Substitutions in a minibinder directed at a Cryptosporidium trafficking protein

The target was the trafficking protein particle complex subunit 2-like protein of Cryptosporidium.

Target sequence: MIQVVCISIVDRSNQPLFFRTLENESLDSLHFAVYSALDIIERKASGDAMEGSLDPYLGYLGPAISLSYEYEIYGFLSFSHVKIIVVLQDHPENEIELRNFFHNVYKAYVDSICNPFLLRTIETPKLIGKIDRLISSAREVNIHIDKGQS

Starting binder sequence: SEQEKLLKRVFKEIQEALDDPNGRVIEFMDGDATILAIIDEDDNAKAYKLSSSGVQPLSAEEFLEKAKNNGIDMDDPDIQLIKEKGVKYDDQ

None of these binders was made or assayed, and all structures and effects on binding are computed predictions.

Step 1. Following Q15R, in the binder's first helix, the complex showed impaired predicted binding. Q15 had lain at the edge of contact with target R12 and H81, whereas the arginine only grazed target E51. A positive charge near R12, with no firm partner to compensate, may have been unfavorable in this design. The starting sequence remained the parent, the best design so far and the basis for the next step.

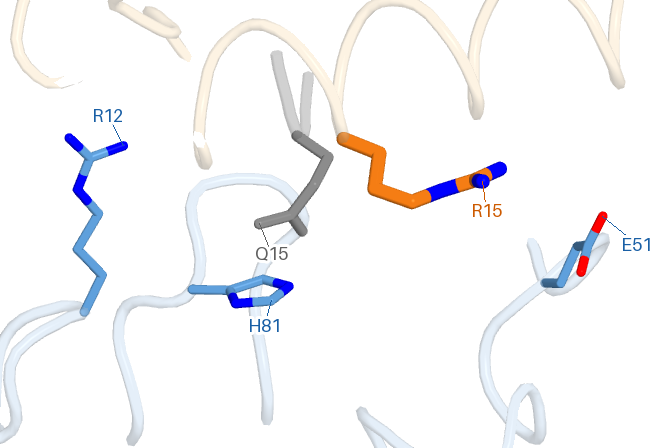
Binder Q15R with target R12, E51 and H81, showing the old side chain in gray, the new one in orange and target residues in blue. Here and below, any dashes link polar atoms that lie close in one sampled model; some don't hold up in repeat predictions, and the text doesn't count them.

Step 2. When Q15E was made at the same position, predicted binding went up. In place of the glutamine's marginal contacts, the glutamate formed a salt bridge with target R12 and a hydrogen bond to target H81, which probably accounted for the gain. Elsewhere, binder D32 gained a salt bridge with target R99, and binder E27 ceased to pack against target S80. This variant became the parent.

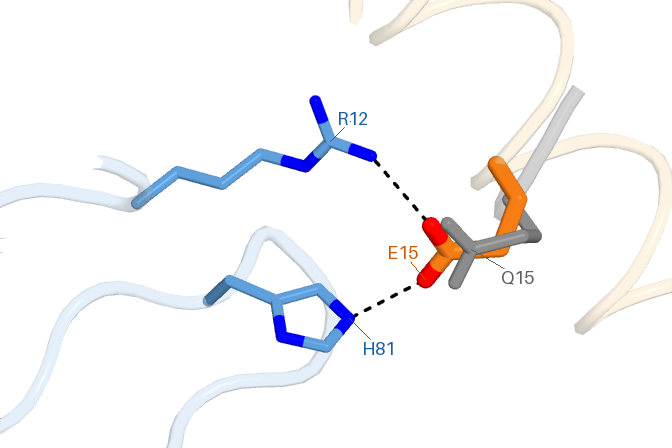
Binder Q15E with target R12 and H81.

Step 3. L36E, in the binder's second strand, amounted to a neutral change in predicted binding. The leucine had rested against target F79, while the glutamate only brushed F79 and S80. Nearby, binder E27 gained a hydrogen bond to target Y106 and shifted its packing from target S78 to S80, which binder V25 no longer contacted. These gains and losses may have offset each other. The substitution was not kept.

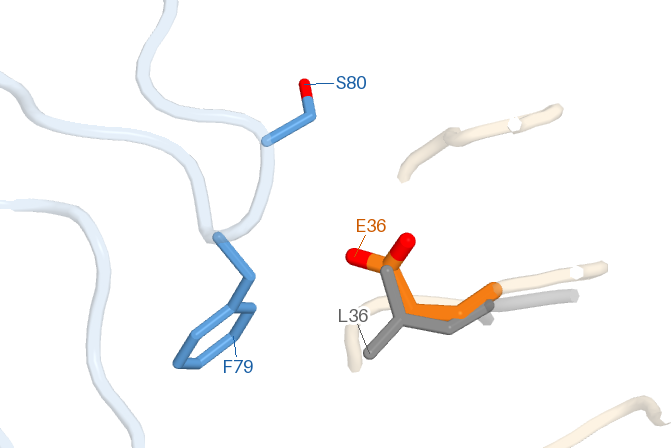
Binder L36E with target F79 and S80.

Step 4. According to the prediction, a variant combining L18H in the first helix with N70Q in the second bound far worse than the parent. L18 had packed against target R12 and S80, and N70 had scarcely reached target K107. The variant could not be placed reliably on the target, so its contacts were unknown. Replacing a packed leucine with a more polar ring was a plausible cause, but the two substitutions were not separated. Both were discarded.

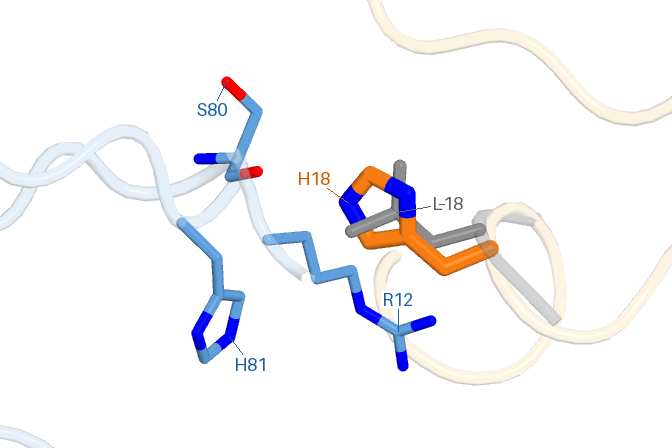
Binder L18H, superimposed on the parent's pose, with target R12, S80 and H81.

Step 5. What F11R produced, in the first helix, was tighter predicted binding. The phenylalanine had packed against target A49 and F79. The arginine retained the F79 contact and added a hydrogen bond to the backbone of target S53, suggesting that the site suited a long aliphatic stem ending in a hydrogen-bond donor. The gain came despite the loss of binder V25's contact with target S80 and binder D32's salt bridge with target R99. F11R was carried forward alongside Q15E.

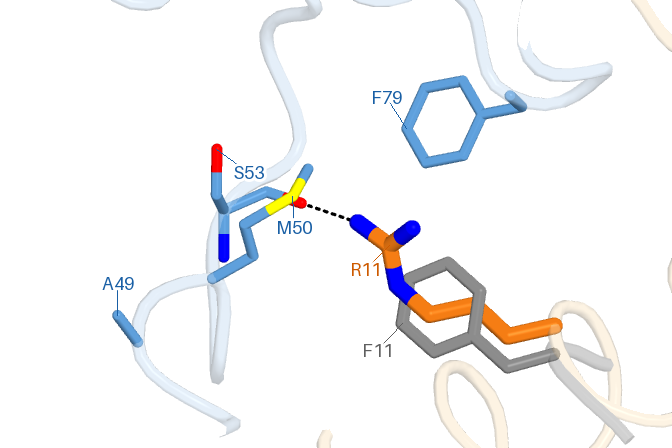
Binder F11R with target A49, M50, S53 and F79.

Step 6. The effect of E27Y, in the first strand, on predicted affinity was severely detrimental. In the parent, E27 hydrogen-bonded to target S78 and S80 and to the backbone of F79 and S80, while packing against S78, F79 and Y106. The variant yielded no trustworthy binding geometry. A carboxylate can accept several hydrogen bonds in a small space, which a bulky phenol presumably could not reproduce. The parent was retained.

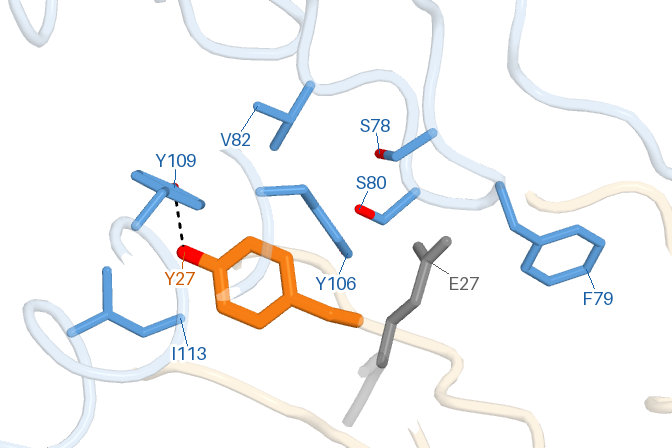
Binder E27Y with surrounding target residues, including S78, F79, S80 and Y106.

Step 7. Following E27S, the complex showed greatly impaired predicted binding. Again the binder's placement was too uncertain for new contacts to be assigned. Serine is small and polar, so excess bulk alone could not explain the sensitivity of this position. It more likely lacked the reach and charge with which glutamate engaged the target from S78 to S80. E27 was kept.

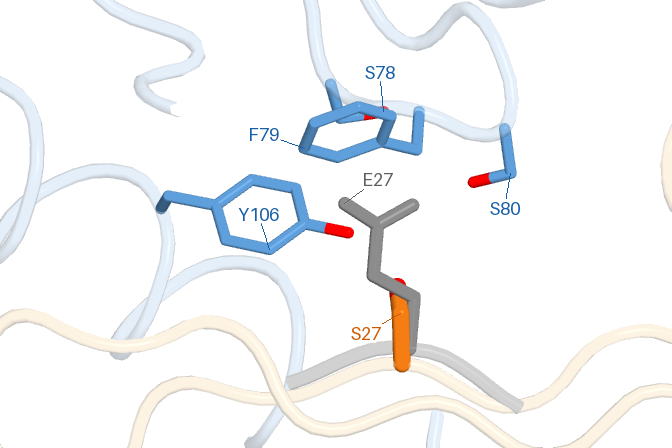
Binder E27S, superimposed on the parent's pose, with target S78, F79, S80 and Y106.

Step 8. When L50F was made in the third strand, predicted binding stayed about where it was. The phenylalanine lay against target L54 and F79, just as the leucine had. This hydrophobic patch appeared to accept either side chain, and the larger ring found no additional partner. The parent kept L50.

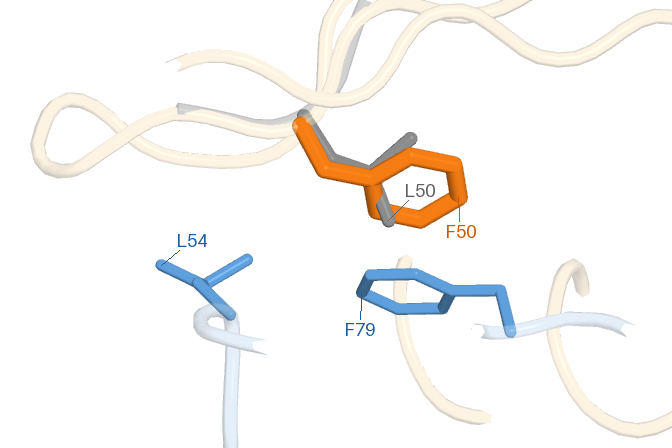
Binder L50F with target L54 and F79.

Step 9. I14L, in the first helix, was on balance a neutral change in the prediction. The leucine preserved the isoleucine's contact with target F79 and also reached S80, while binder L7 and V10 came against F79. In exchange, binder L7 left target G52, and the hydrogen bonds from binder R11 to the target S53 backbone and from binder E15 to target H81 were lost. Added packing seemed to have been traded for polar contacts, and the substitution was not adopted.

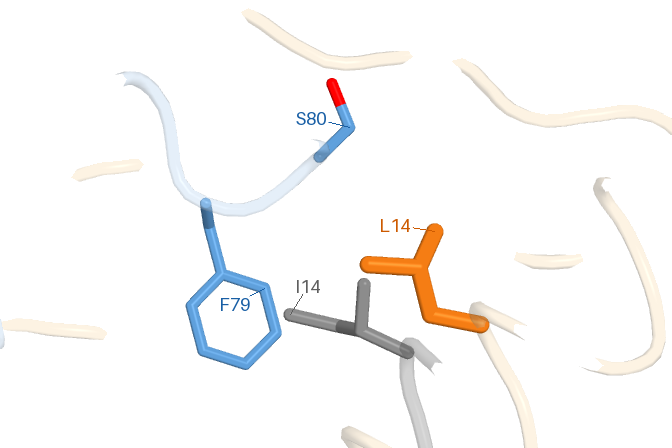
Binder I14L with target F79 and S80.

Step 10. The L18N variant was predicted to bind far worse than the parent. Leucine at this first-helix position had contacted both target R12 and S80, but asparagine retained only R12, and binder E15 lost its hydrogen bond to target H81. The site therefore appeared to need a nonpolar side chain, a reading consistent with the earlier variant containing L18H. L18 was retained.

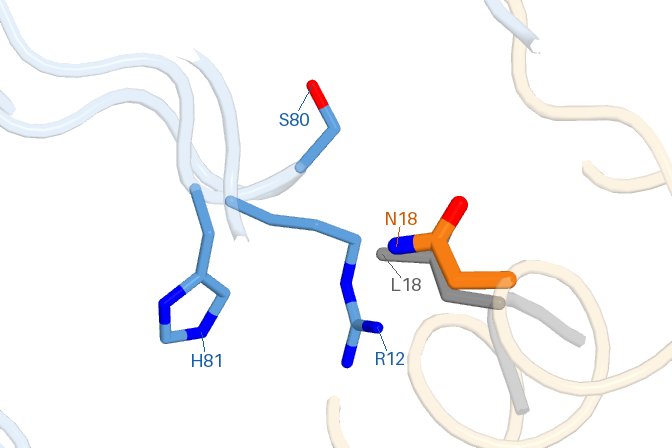
Binder L18N with target R12, S80 and H81.

Step 11. E4D, near the beginning of the first helix, produced essentially unaltered predicted binding. Neither glutamate nor aspartate made a lasting contact with the target, so shortening the side chain while preserving its charge probably had little to disturb. The parent was unchanged.

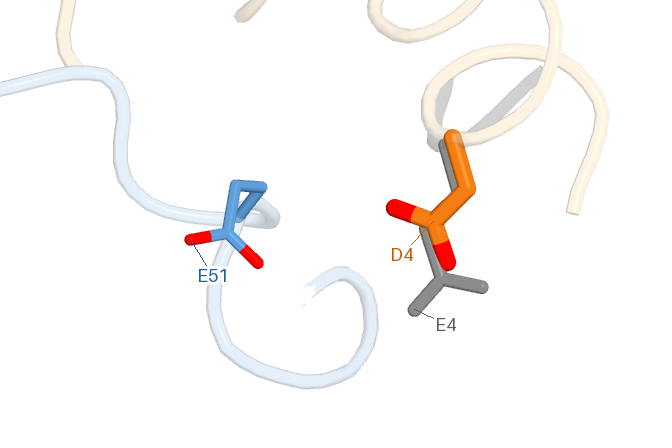
Binder E4D with target E51.

Step 12. The expected effect of E27L on affinity was strongly detrimental. No dependable arrangement of the complex emerged. Leucine offered nonpolar surface but none of the glutamate's side-chain hydrogen bonds to target S78, S80 and the adjoining backbone. With aromatic, small polar and aliphatic replacements all faring badly, the carboxylate itself seemed to be what mattered, and E27 stayed.

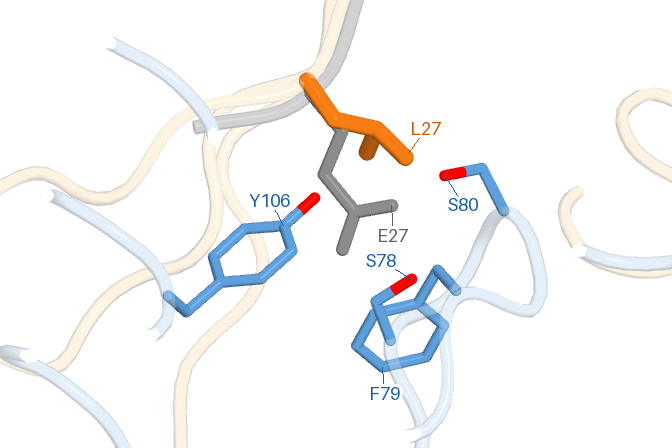
Binder E27L, superimposed on the parent's pose, with target S78, F79, S80 and Y106.

Step 13. Following E15R, the complex showed roughly unchanged predicted binding. The glutamate's interactions with target R12 and H81 gave way to a salt bridge between the arginine and target E51, and binder V25 regained contact with target S80. Arginine here had been unfavorable in step 1, where it only skimmed E51. In this parent, which carried R11, a full salt bridge may have compensated for the lost contacts, suggesting that a residue's value depended on its neighbors. E15 was retained.

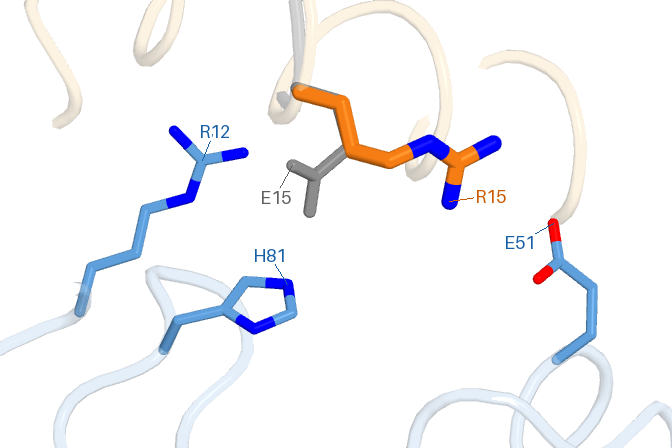
Binder E15R with target R12, E51 and H81.

Step 14. When F28Y was introduced in the first strand, modelled binding held about level. Both rings made only glancing contact with target Y106 and V110, and the added hydroxyl found no evident partner on the target. Binder V25 again met target S80, without a clear benefit. The substitution was set aside.

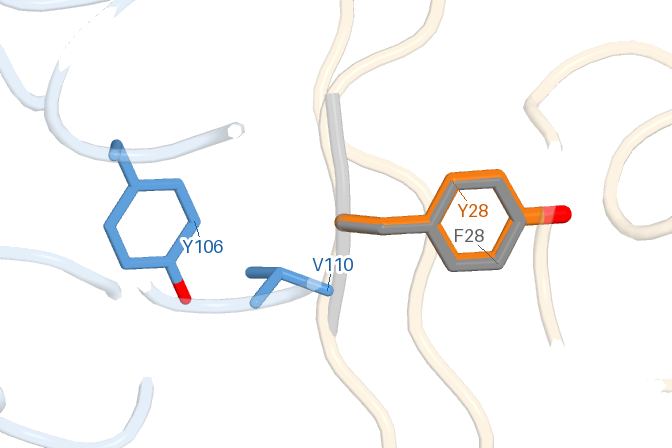
Binder F28Y with target Y106 and V110.

Step 15. K66Y in the second helix and D73P in a loop together amounted to a predicted improvement. Neither lysine nor tyrosine at position 66 engaged the target consistently. P73, however, packed against target C114, which the aspartate had hardly reached. Binder V25 also gained contact with target S80, and binder M29 with target F76. Proline's nonpolar ring may have suited the cysteine or stiffened the loop, but an indirect contribution from K66Y could not be excluded. Both substitutions entered the parent.

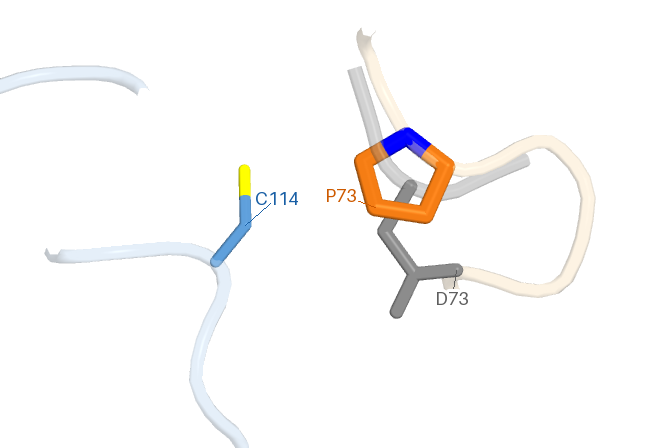
Binder D73P with target C114.

Step 16. According to the prediction, the E4L variant bound much as the parent did. Where the glutamate had made no persistent contact, the leucine lightly touched target E51 and G52. Binder K8 gained packing and a salt bridge with E51, while binder R11 lost its packing there. This exchange of partners apparently brought no net advantage, and E4 was kept.

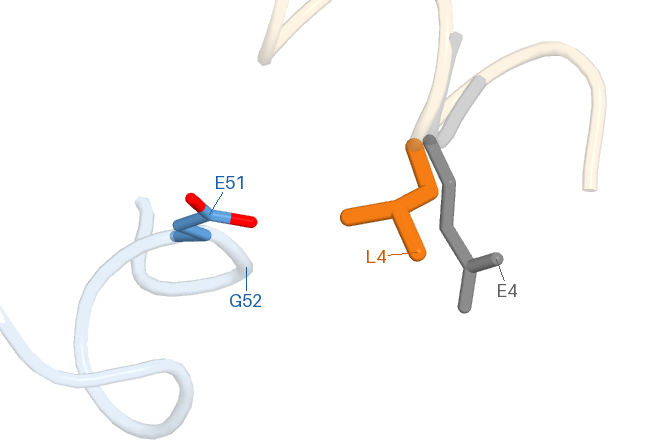
Binder E4L with target E51 and G52.

Step 17. What M29S produced, in the first strand, was weaker predicted binding. The methionine had nestled among target P56, F76, H103 and Y106, whereas serine kept only faint contact with the last two. A short polar side chain probably could not cover this ring-lined surface as the long, flexible methionine had. The substitution was discarded.

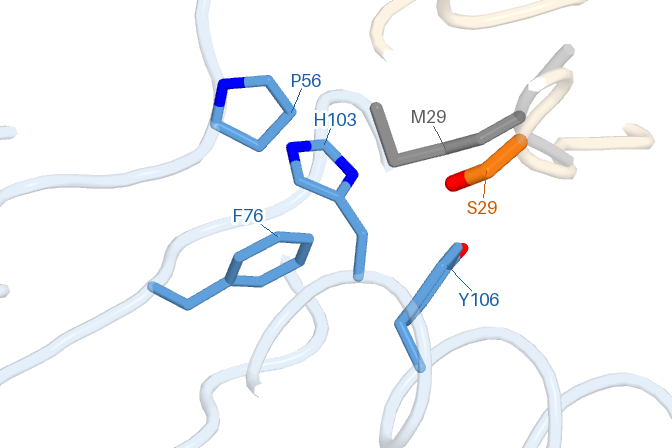
Binder M29S with target P56, F76, H103 and Y106.

The best design overall was that of step 15, carrying F11R, Q15E, K66Y and D73P. It was predicted to bind far better than the starting design, and its interface was modelled with confidence.

Final binder sequence: SEQEKLLKRVRKEIEEALDDPNGRVIEFMDGDATILAIIDEDDNAKAYKLSSSGVQPLSAEEFLEYAKNNGIPMDDPDIQLIKEKGVKYDDQ

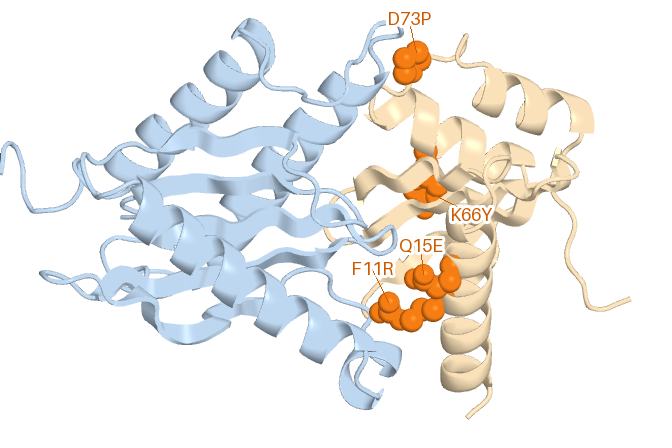
The whole final complex, with the target in pale blue, the binder in pale orange and the side chains that differ from the start as orange spheres.

Taken together, the predictions favored a binder built around target S78 to H81. Glutamate at binder position 27 supplied the central hydrogen bonds, while binder R11, I14, T34, L36 and L50 surrounded target F79. In the first helix, the predictions favored leucine at 18 and arginine at 11, which in the final model hydrogen-bonded to the backbone of target M50, E51 and S53. Binder E15 and D19 paired with target R12, although arginine at 15 served about as well when it paired with target E51. Methionine at 29 covered the patch around target F76 and Y106, and proline at 73 met target C114, though it was assessed only together with tyrosine at 66.

The predictions argued against replacing binder E27 with tyrosine, serine or leucine, placing a polar residue at 18, or shortening M29 to serine. The substitutions tried at binder positions 4, 14, 28, 36 and 50 were tolerated but offered no predicted gain.